The target is the alcohol dehydrogenase-like C-terminal domain-containing protein from Aspergillaceae.

Target sequence: MGHCLKPRNVATDAVKTSYHAATRRAKVKPGQVAFLFDLGGLGFNALQIVLYRGARVIASDVRAELLDQGAQFGVPREDIVPAGKSVCDFVRERRLQGRIDTTLDFVGMHQTFQDAQHIIRRGGKLLCVGTLDEQNRVDMKIGIQKRLKIVF

Starting minibinder sequence: EDDFSVTMEFDFEKGTARMYIEYDGKSKEIARKKFSNEESFNKIFKEFIKLAKKIIEEFLKKLKQ

Predicted structure:
Amino acid sequence: MGHCLKPRNVATDAVKTSYHAATRRAKVKPGQVAFLFDLGGLGFNALQIVLYRGARVIASDVRAELLDQGAQFGVPREDIVPAGKSVCDFVRERRLQGRIDTTLDFVGMHQTFQDAQHIIRRGGKLLCVGTLDEQNRVDMKIGIQKRLKIVF
Amino acid sequence: EDDFSVTMEFDFEKGTARMYIEYDGKSKEIARKKFSNEESFNKIFKEFIKLAKKIIEEFLKKLKQ
């Protein structure tokens, strides 16, 4: 009898399966810049994979302790959005416009989806892993203007 | 455990929408549509969300012991 690791997440049972596919489909390359929303379990796993692939990680989370964890595992403090700081303001102030190739959004909420579209470069790849809800209207006007590839 | 995923991909440069299923190391495209504007995109997005939820629910039922 082996042990069975069954995910128990009310909001993300189906999303956990999508997480593995989304992580593989990101296909970040050495030297690219990836912006990660949420450094919980899924996001932290993705952070490690992205760093292993030789890409730069910029990270955001509302929980300061998880941001500290990201720094401990290799994200320079200057690439961590301070808790409470606007993601868009951070990117603008750090002159990162046009330099973010991929966004990985493990929150999947309206605000993080909008922030991802604002900060990503033209032609970039936006991956959203999370609960999809038709009632939370997905506004993709910026994604259309930037000619993004958007993956859920 | 086998990896299962449902992925929706929207390419705004080409105006294409695609849905893939991956299971047991195999990947299959199960839907493909074209859109030319925001209105057609929104209709396809809602359709794909409904299809994805149905597929995921059916898969999760089959995982019950």
């Amino acid at each position: 009898m082996g042990h069975c690791l069954k995910p128990r997440n009310v909001a993300t049972d189906a999303v956990k399966t999508s997480y593995h596919a989304a992580t593989r489909r990101a296909k970040v390359k050495p030297g690219q810049v990836a912006f990660l929303f949420d450094l919980g379990g899924l996001g932290f796993n993705a952070l490690q994979i992205v760093l292993y692939r030789g890409a730069r990680v910029i990270a955001s989370d509302v929980r300061a302790e998880l941001l500290d964890q990201g720094a401990q595992f290799g994200v320079p403090r200057e690439d961590i959005v301070p808790a409470g700081k606007s993601v868009c303001d951070f990117v603008r102030e750090r002159r990162l416009q046009g330099r973010i190739d991929t966004t990985l959004d493990f929150v999947g909420m309206h605000q993080t989806f909008q922030d991802a579209q604002h900060i990503i470069r033209r032609g970039g790849k936006l991956l959203c892993v999370g609960t999809l809800d038709e009632q939370n209207r997905v506004d993709m006007k910026i994604g259309i203007q930037k000619r993004l590839k958007i993956v859920f | 455990e086998d990896d299962f995923s449902v992925t929706m991909e929207f390419d705004f440069e080409k105006g294409t929408a695609r849905m893939y299923i991956e299971y047991d190391g195999k990947s299959k495209e199960i839907a493909r549509k074209k859109f030319s504007n925001e209105e057609s995109f929104n209709k396809i997005f809602k359709e794909f969300i409904k299809l994805a939820k149905k597929i995921i629910e059916e898969f999760l039922k089959k995982l019950k012991q």

All structures and binding outcomes described here were computed, not measured in experiments.

The first trial, F12L+N42D, gave a variant with essentially unchanged predicted binding, so the starting design remained the reference, the running best against which each trial was compared. The binder's loop residue F12 had rested against the target's M140, G143, I144, R147 and I150, with a backbone hydrogen bond to L148. Leucine kept all of this except the R147 contact, suggesting that a smaller hydrophobic side chain could serve this greasy patch. Helix position 42 only grazed the target's V138 before and after.

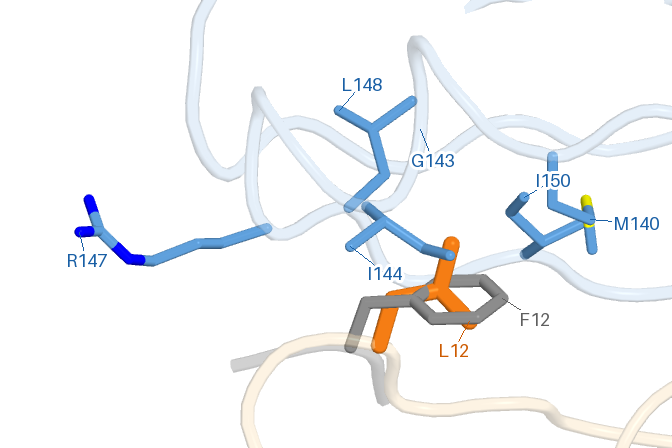
F12L, with the old side chain in gray, the new one in orange, and target residues including M140, I144 and I150 in blue. Dashes in these pictures mark polar contacts in a single prediction; some don't hold up in repeat predictions, and the text doesn't count them.

Y20I+K46E was predicted to make the binder stick to the target much as before, and the reference stayed. On the binder's helix, K46 had hardly reached the target's E134, whereas glutamate formed a salt bridge with the target's R137. Position 20, on the second strand, only brushed the target's R25 in either form. The charges at the new bridge were well matched, but exposed ion pairs often gain little over their interactions with water.

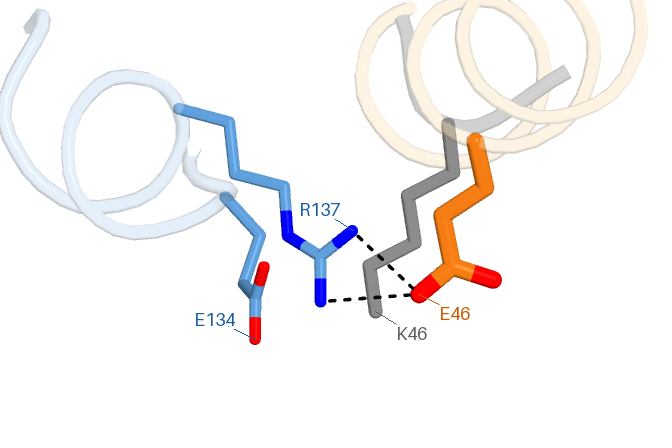
K46E beside the target's E134 and R137.

With E22D+F48W, the modelled binder ended up binding better and became the reference. On the second strand, E22 had formed salt bridges with the target's R24 and R25. The shorter aspartate kept the R25 bridge and lay against the target's A21. Helix position 48 had no lasting target contact as either residue. Elsewhere, the binder's E9 met the target's V151 and its E38 paired with the target's K141. A subtle repositioning may have helped, but neither mutation could be credited alone.

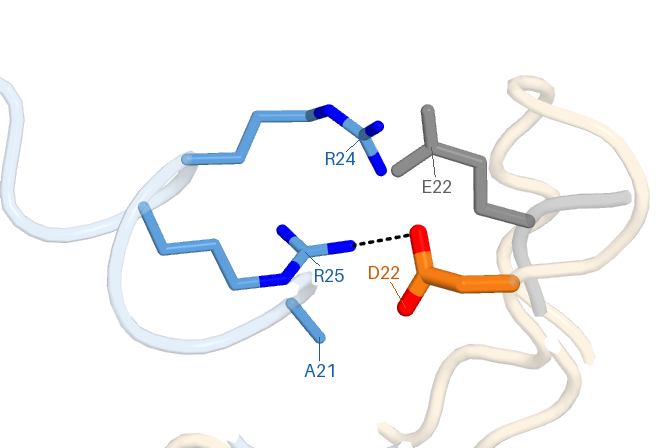
E22D with the target's A21, R24 and R25.

Under T7P+I49K, predicted binding to the target was better, and both mutations were carried into a new reference. In the loop before the first strand, T7 had only skimmed the target, while proline settled against the target's R25. On the helix, I49 had leaned on the target's L132 and E134, and lysine instead hydrogen-bonded to the backbone of L132 and Q135. Proline can stiffen a loop, and lysine's long, charged side chain suits exposed backbone carbonyls, so either or both may have contributed.

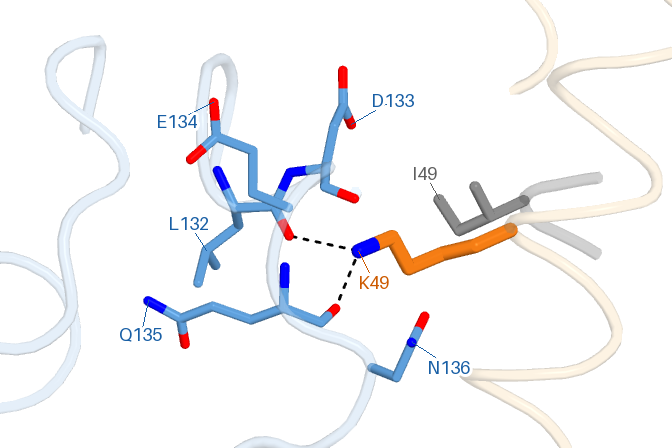
I49K along the target's loop from L132 to N136.

The D2P+D22E variant showed about the same computed binding and was not kept. Near the binder's N-terminus, proline gave up the faint contact of D2 with the target's T17. Restoring glutamate at position 22 preserved the salt bridge to the target's R25 and added packing against it. Either acidic side chain therefore seemed adequate here, a reason not to attribute the earlier gain to aspartate.

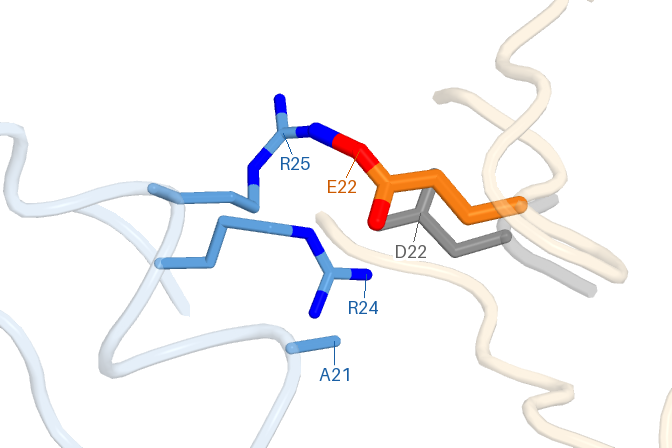
D22E near the target's A21, R24 and R25.

E9R+F45M made the binder stick far less tightly in the prediction, and was dropped. Position 9, on the first strand, still touched the target's V151, but arginine brought a positive charge close to the target's R25 and K125. On the helix, F45 had covered the target's N136, V138 and F152, of which methionine reached only F152. The binder's E38 also lost its salt bridge to the target's K141. Charge repulsion and thinner packing were both plausible causes.

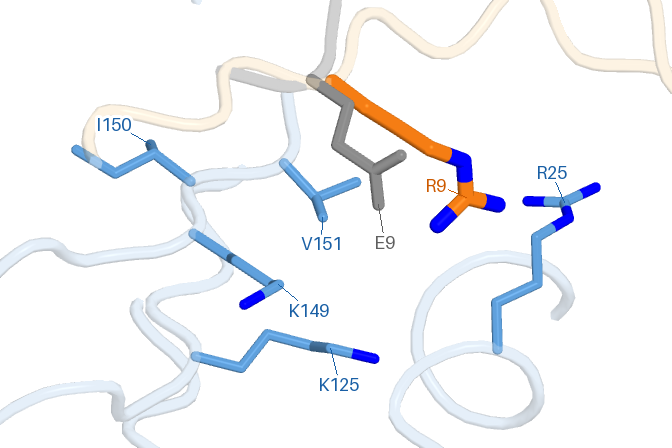
E9R among the target's R25, K125 and V151.

As for P7I+L60K, the binder ended up with worse predicted binding, so the reference stood. Isoleucine barely reached the target's R25, against which proline had packed. Toward the end of the binder's helix, L60 had sat on the target's A11, while lysine merely grazed D13 and V15, and the binder's nearby L63 left the target's V10. Losing proline's rigidity, losing hydrophobic contact, or both may have been responsible.

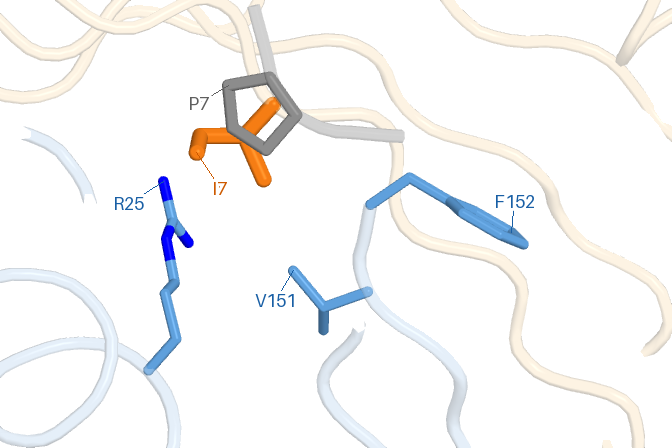
P7I with the target's R25, V151 and F152.

Under S5E+L63K, modelled binding was largely unaffected, and the reference was retained. Glutamate at loop position 5 lay against the target's S18 just as serine had. Lysine at the end of the helix abandoned the contact of L63 with the target's V10, and the binder's D3 lost its salt bridge to the target's R24. These peripheral contacts appeared dispensable.

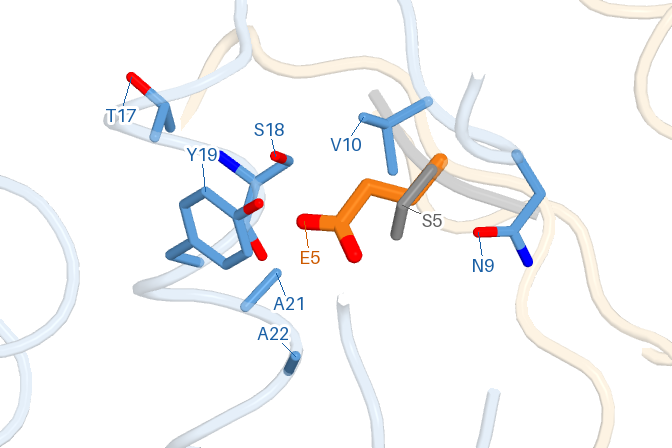
S5E near the target's T17, S18 and A21.

The V6I+F12Y variant showed far poorer predicted binding and was set aside. Loop position 6 scarcely touched the target's F152 with either side chain. Tyrosine at position 12 kept the backbone hydrogen bond to the target's L148 and most of phenylalanine's packing, though not that against L148 itself. So small a change in contacts did not explain so large a drop. A hydroxyl may be costly in a hydrophobic patch that had tolerated leucine, but V6I could not be ruled out.

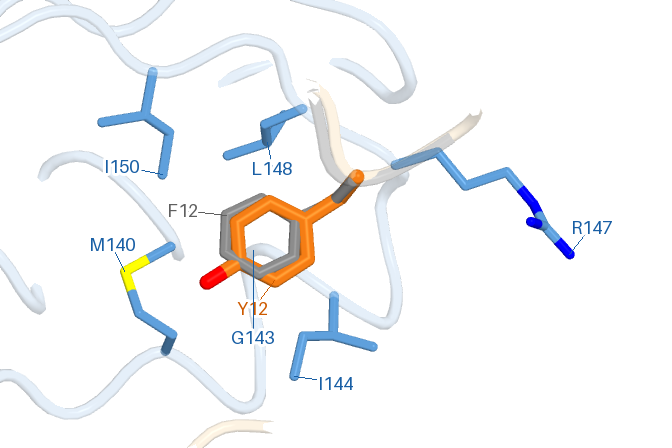
F12Y against the target's M140, I144, L148 and I150.

Put simply, E38Q left the binder sticking about as tightly as before in the model, and was not adopted. At the start of the helix, E38 had formed a salt bridge with the target's K141 but also sat near the target's negative D139. Neutral glutamine removed both the attraction and the repulsion, kept a hydrogen bond to the target's backbone at M140, and added one at V138. These effects may have roughly cancelled.

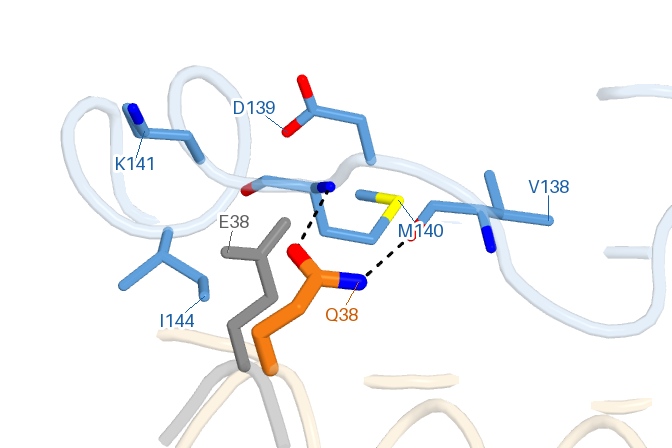
E38Q beside the target's V138, D139, M140 and K141.

With D3E+F45M, the binder was predicted to end up binding worse, and the reference held. Glutamate at loop position 3 stayed on the target's T17 but lacked aspartate's salt bridge to R24. Methionine at position 45 again kept only the target's F152, losing N136 and V138. F45M had now appeared in two weaker variants, which suggested that this surface preferred a broad aromatic ring, although the mutation was never tested alone.

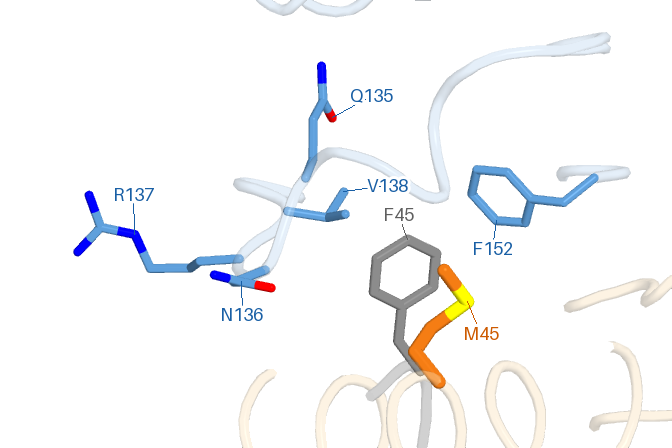
F45M with the target's N136, V138 and F152.

Under N37S, computed binding was about the same, leaving the reference in place. Neither asparagine nor serine made steady contact with the target from this loop just before the binder's helix, consistent with an exchange of small polar residues having little effect.

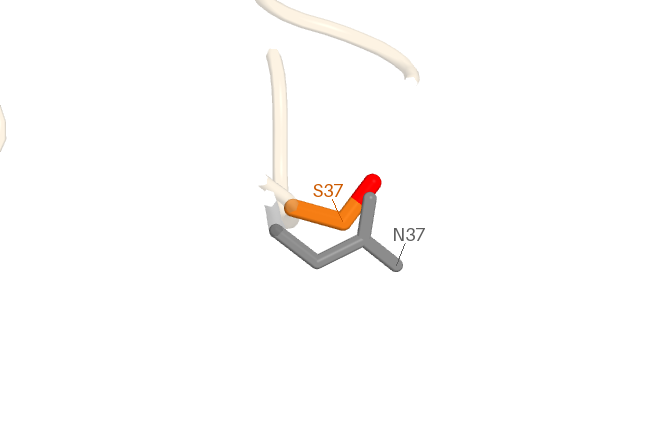
N37S, with no target residue close enough to be drawn.

The I21T variant showed better predicted binding and became the reference. This second-strand position had no steady target contact before or after, so any effect was presumably indirect. The binder's neighbouring D22 now bridged to the target's R24 as well as R25. The binder's S5 left the target's S18 and hydrogen-bonded to R25, while its Y20 and S27 lost contact with that arginine. Threonine, which like isoleucine suits a strand, may have shifted how the sheet met the target.

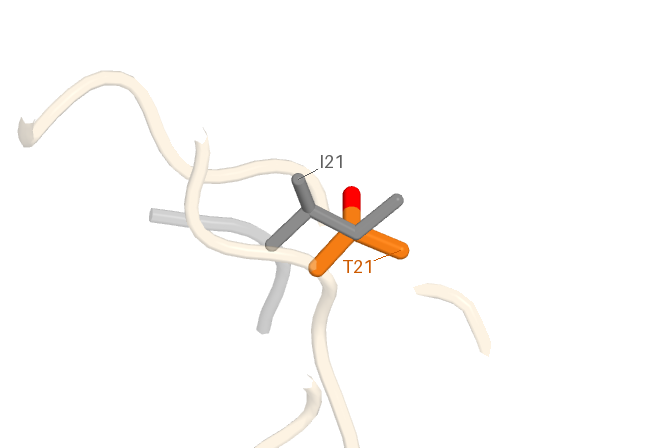
I21T, with no target residue near enough to be shown.

E13N was predicted to leave the binder sticking much as it had, and was not carried forward. Glutamate and asparagine at this loop position both rested against the target's R147. Glutamate had not formed a salt bridge there, which may be why its charge was not missed.

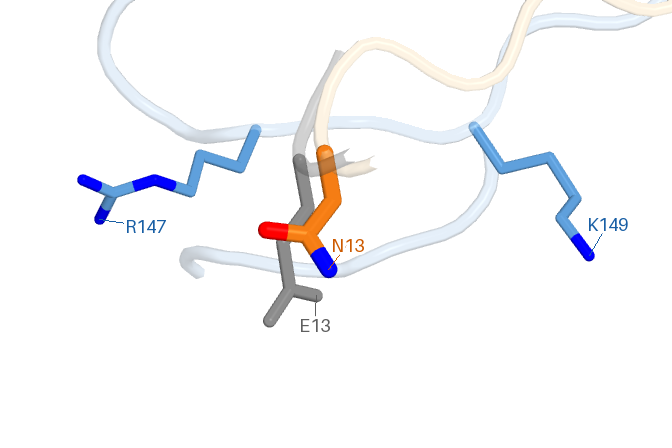
E13N near the target's R147 and K149.

As for E1S+N42D, the modelled binder ended up binding about as well as the reference, which was kept. The N-terminal residue only brushed the target, at H20 before and at D13 and K16 after. By now the binder's N42 packed against the target's R137 and hydrogen-bonded to the backbone of V138. Aspartate, which lacks asparagine's hydrogen-bond donor, barely reached either, yet the pair of mutations carried no evident cost.

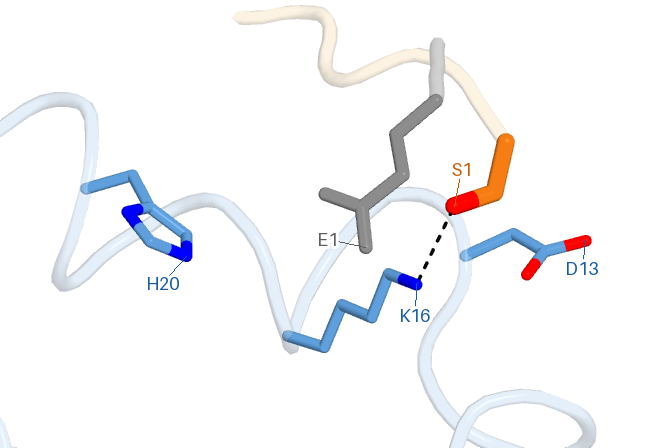
E1S with the target's D13, K16 and H20.

Under D3E+E38Q, predicted binding was essentially unaffected, and the reference did not change. Position 3 traded packing on the target's T17 for a salt bridge with R24. Glutamine at position 38 again exchanged the charge interactions with the target's D139 and K141 for an added hydrogen bond to the backbone of V138. That D3E was tolerated here pointed further toward F45M as the liability in their earlier pairing.

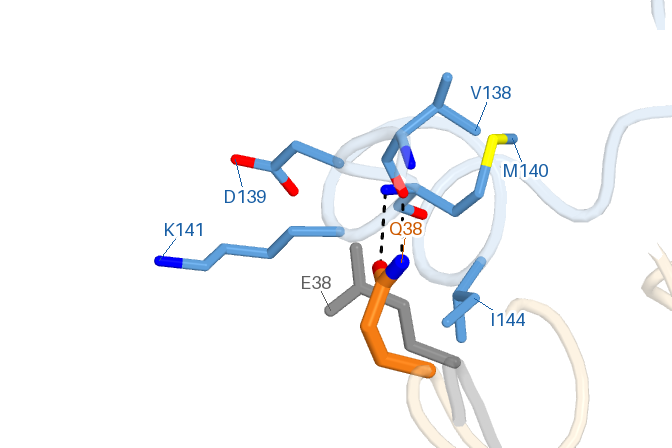
E38Q alongside the target's V138, D139, M140 and K141.

The F10L variant showed poorer computed binding and was discarded. Leucine on the first strand kept the backbone hydrogen bond to the target's I150, still packed on F152, and even reached M140. However, the binder's M8 and F41 both lost their packing on the target's F152. The phenylalanine ring had probably organized a hydrophobic cluster that the smaller leucine could not hold together.

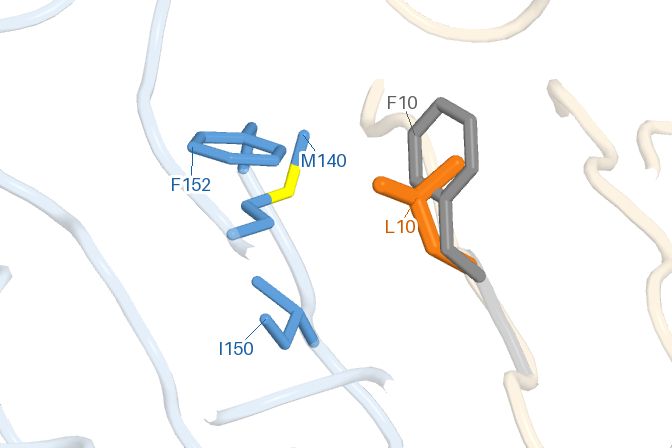
F10L with the target's M140, I150 and F152.

The best design overall carried T7P+I21T+E22D+F48W+I49K. It was predicted to bind far better than the starting design, with a confidently modelled interface.

Final sequence: EDDFSVPMEFDFEKGTARMYTDYDGKSKEIARKKFSNEESFNKIFKEWKKLAKKIIEEFLKKLKQ

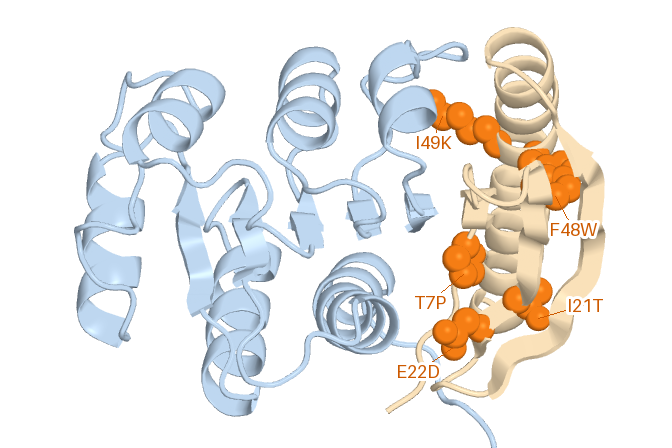
The whole final complex, with the target in pale blue, the binder in pale orange, and side chains that differ from the start as orange spheres.

Taken together, the predictions favored a binder that paired with the target's edge strand, through backbone hydrogen bonds from binder M8, F10 and F12 to target F152, I150 and L148, and covered the hydrophobic surface around the target's V138, M140 and F152. Binder F10, F12, F41 and F45 supplied most of that cover. Phenylalanine was preferred to leucine at position 10 and probably to methionine at 45, while position 12 accepted either phenylalanine or leucine.

Around this core, the models favored an acidic residue at binder position 22 facing the target's R24 and R25, and threonine at 21 for its indirect effect. Proline at 7, against the target's R25, and lysine at 49, reaching the target's loop backbone around Q135, were favored as a pair. Binder positions 13, 37 and 38 tolerated the polar replacements tried. The predictions argued against shrinking F10 and, less certainly because the mutations came in pairs, against arginine at 9 near the target's positive charges, tyrosine at 12, methionine at 45, and replacing P7 and L60 together.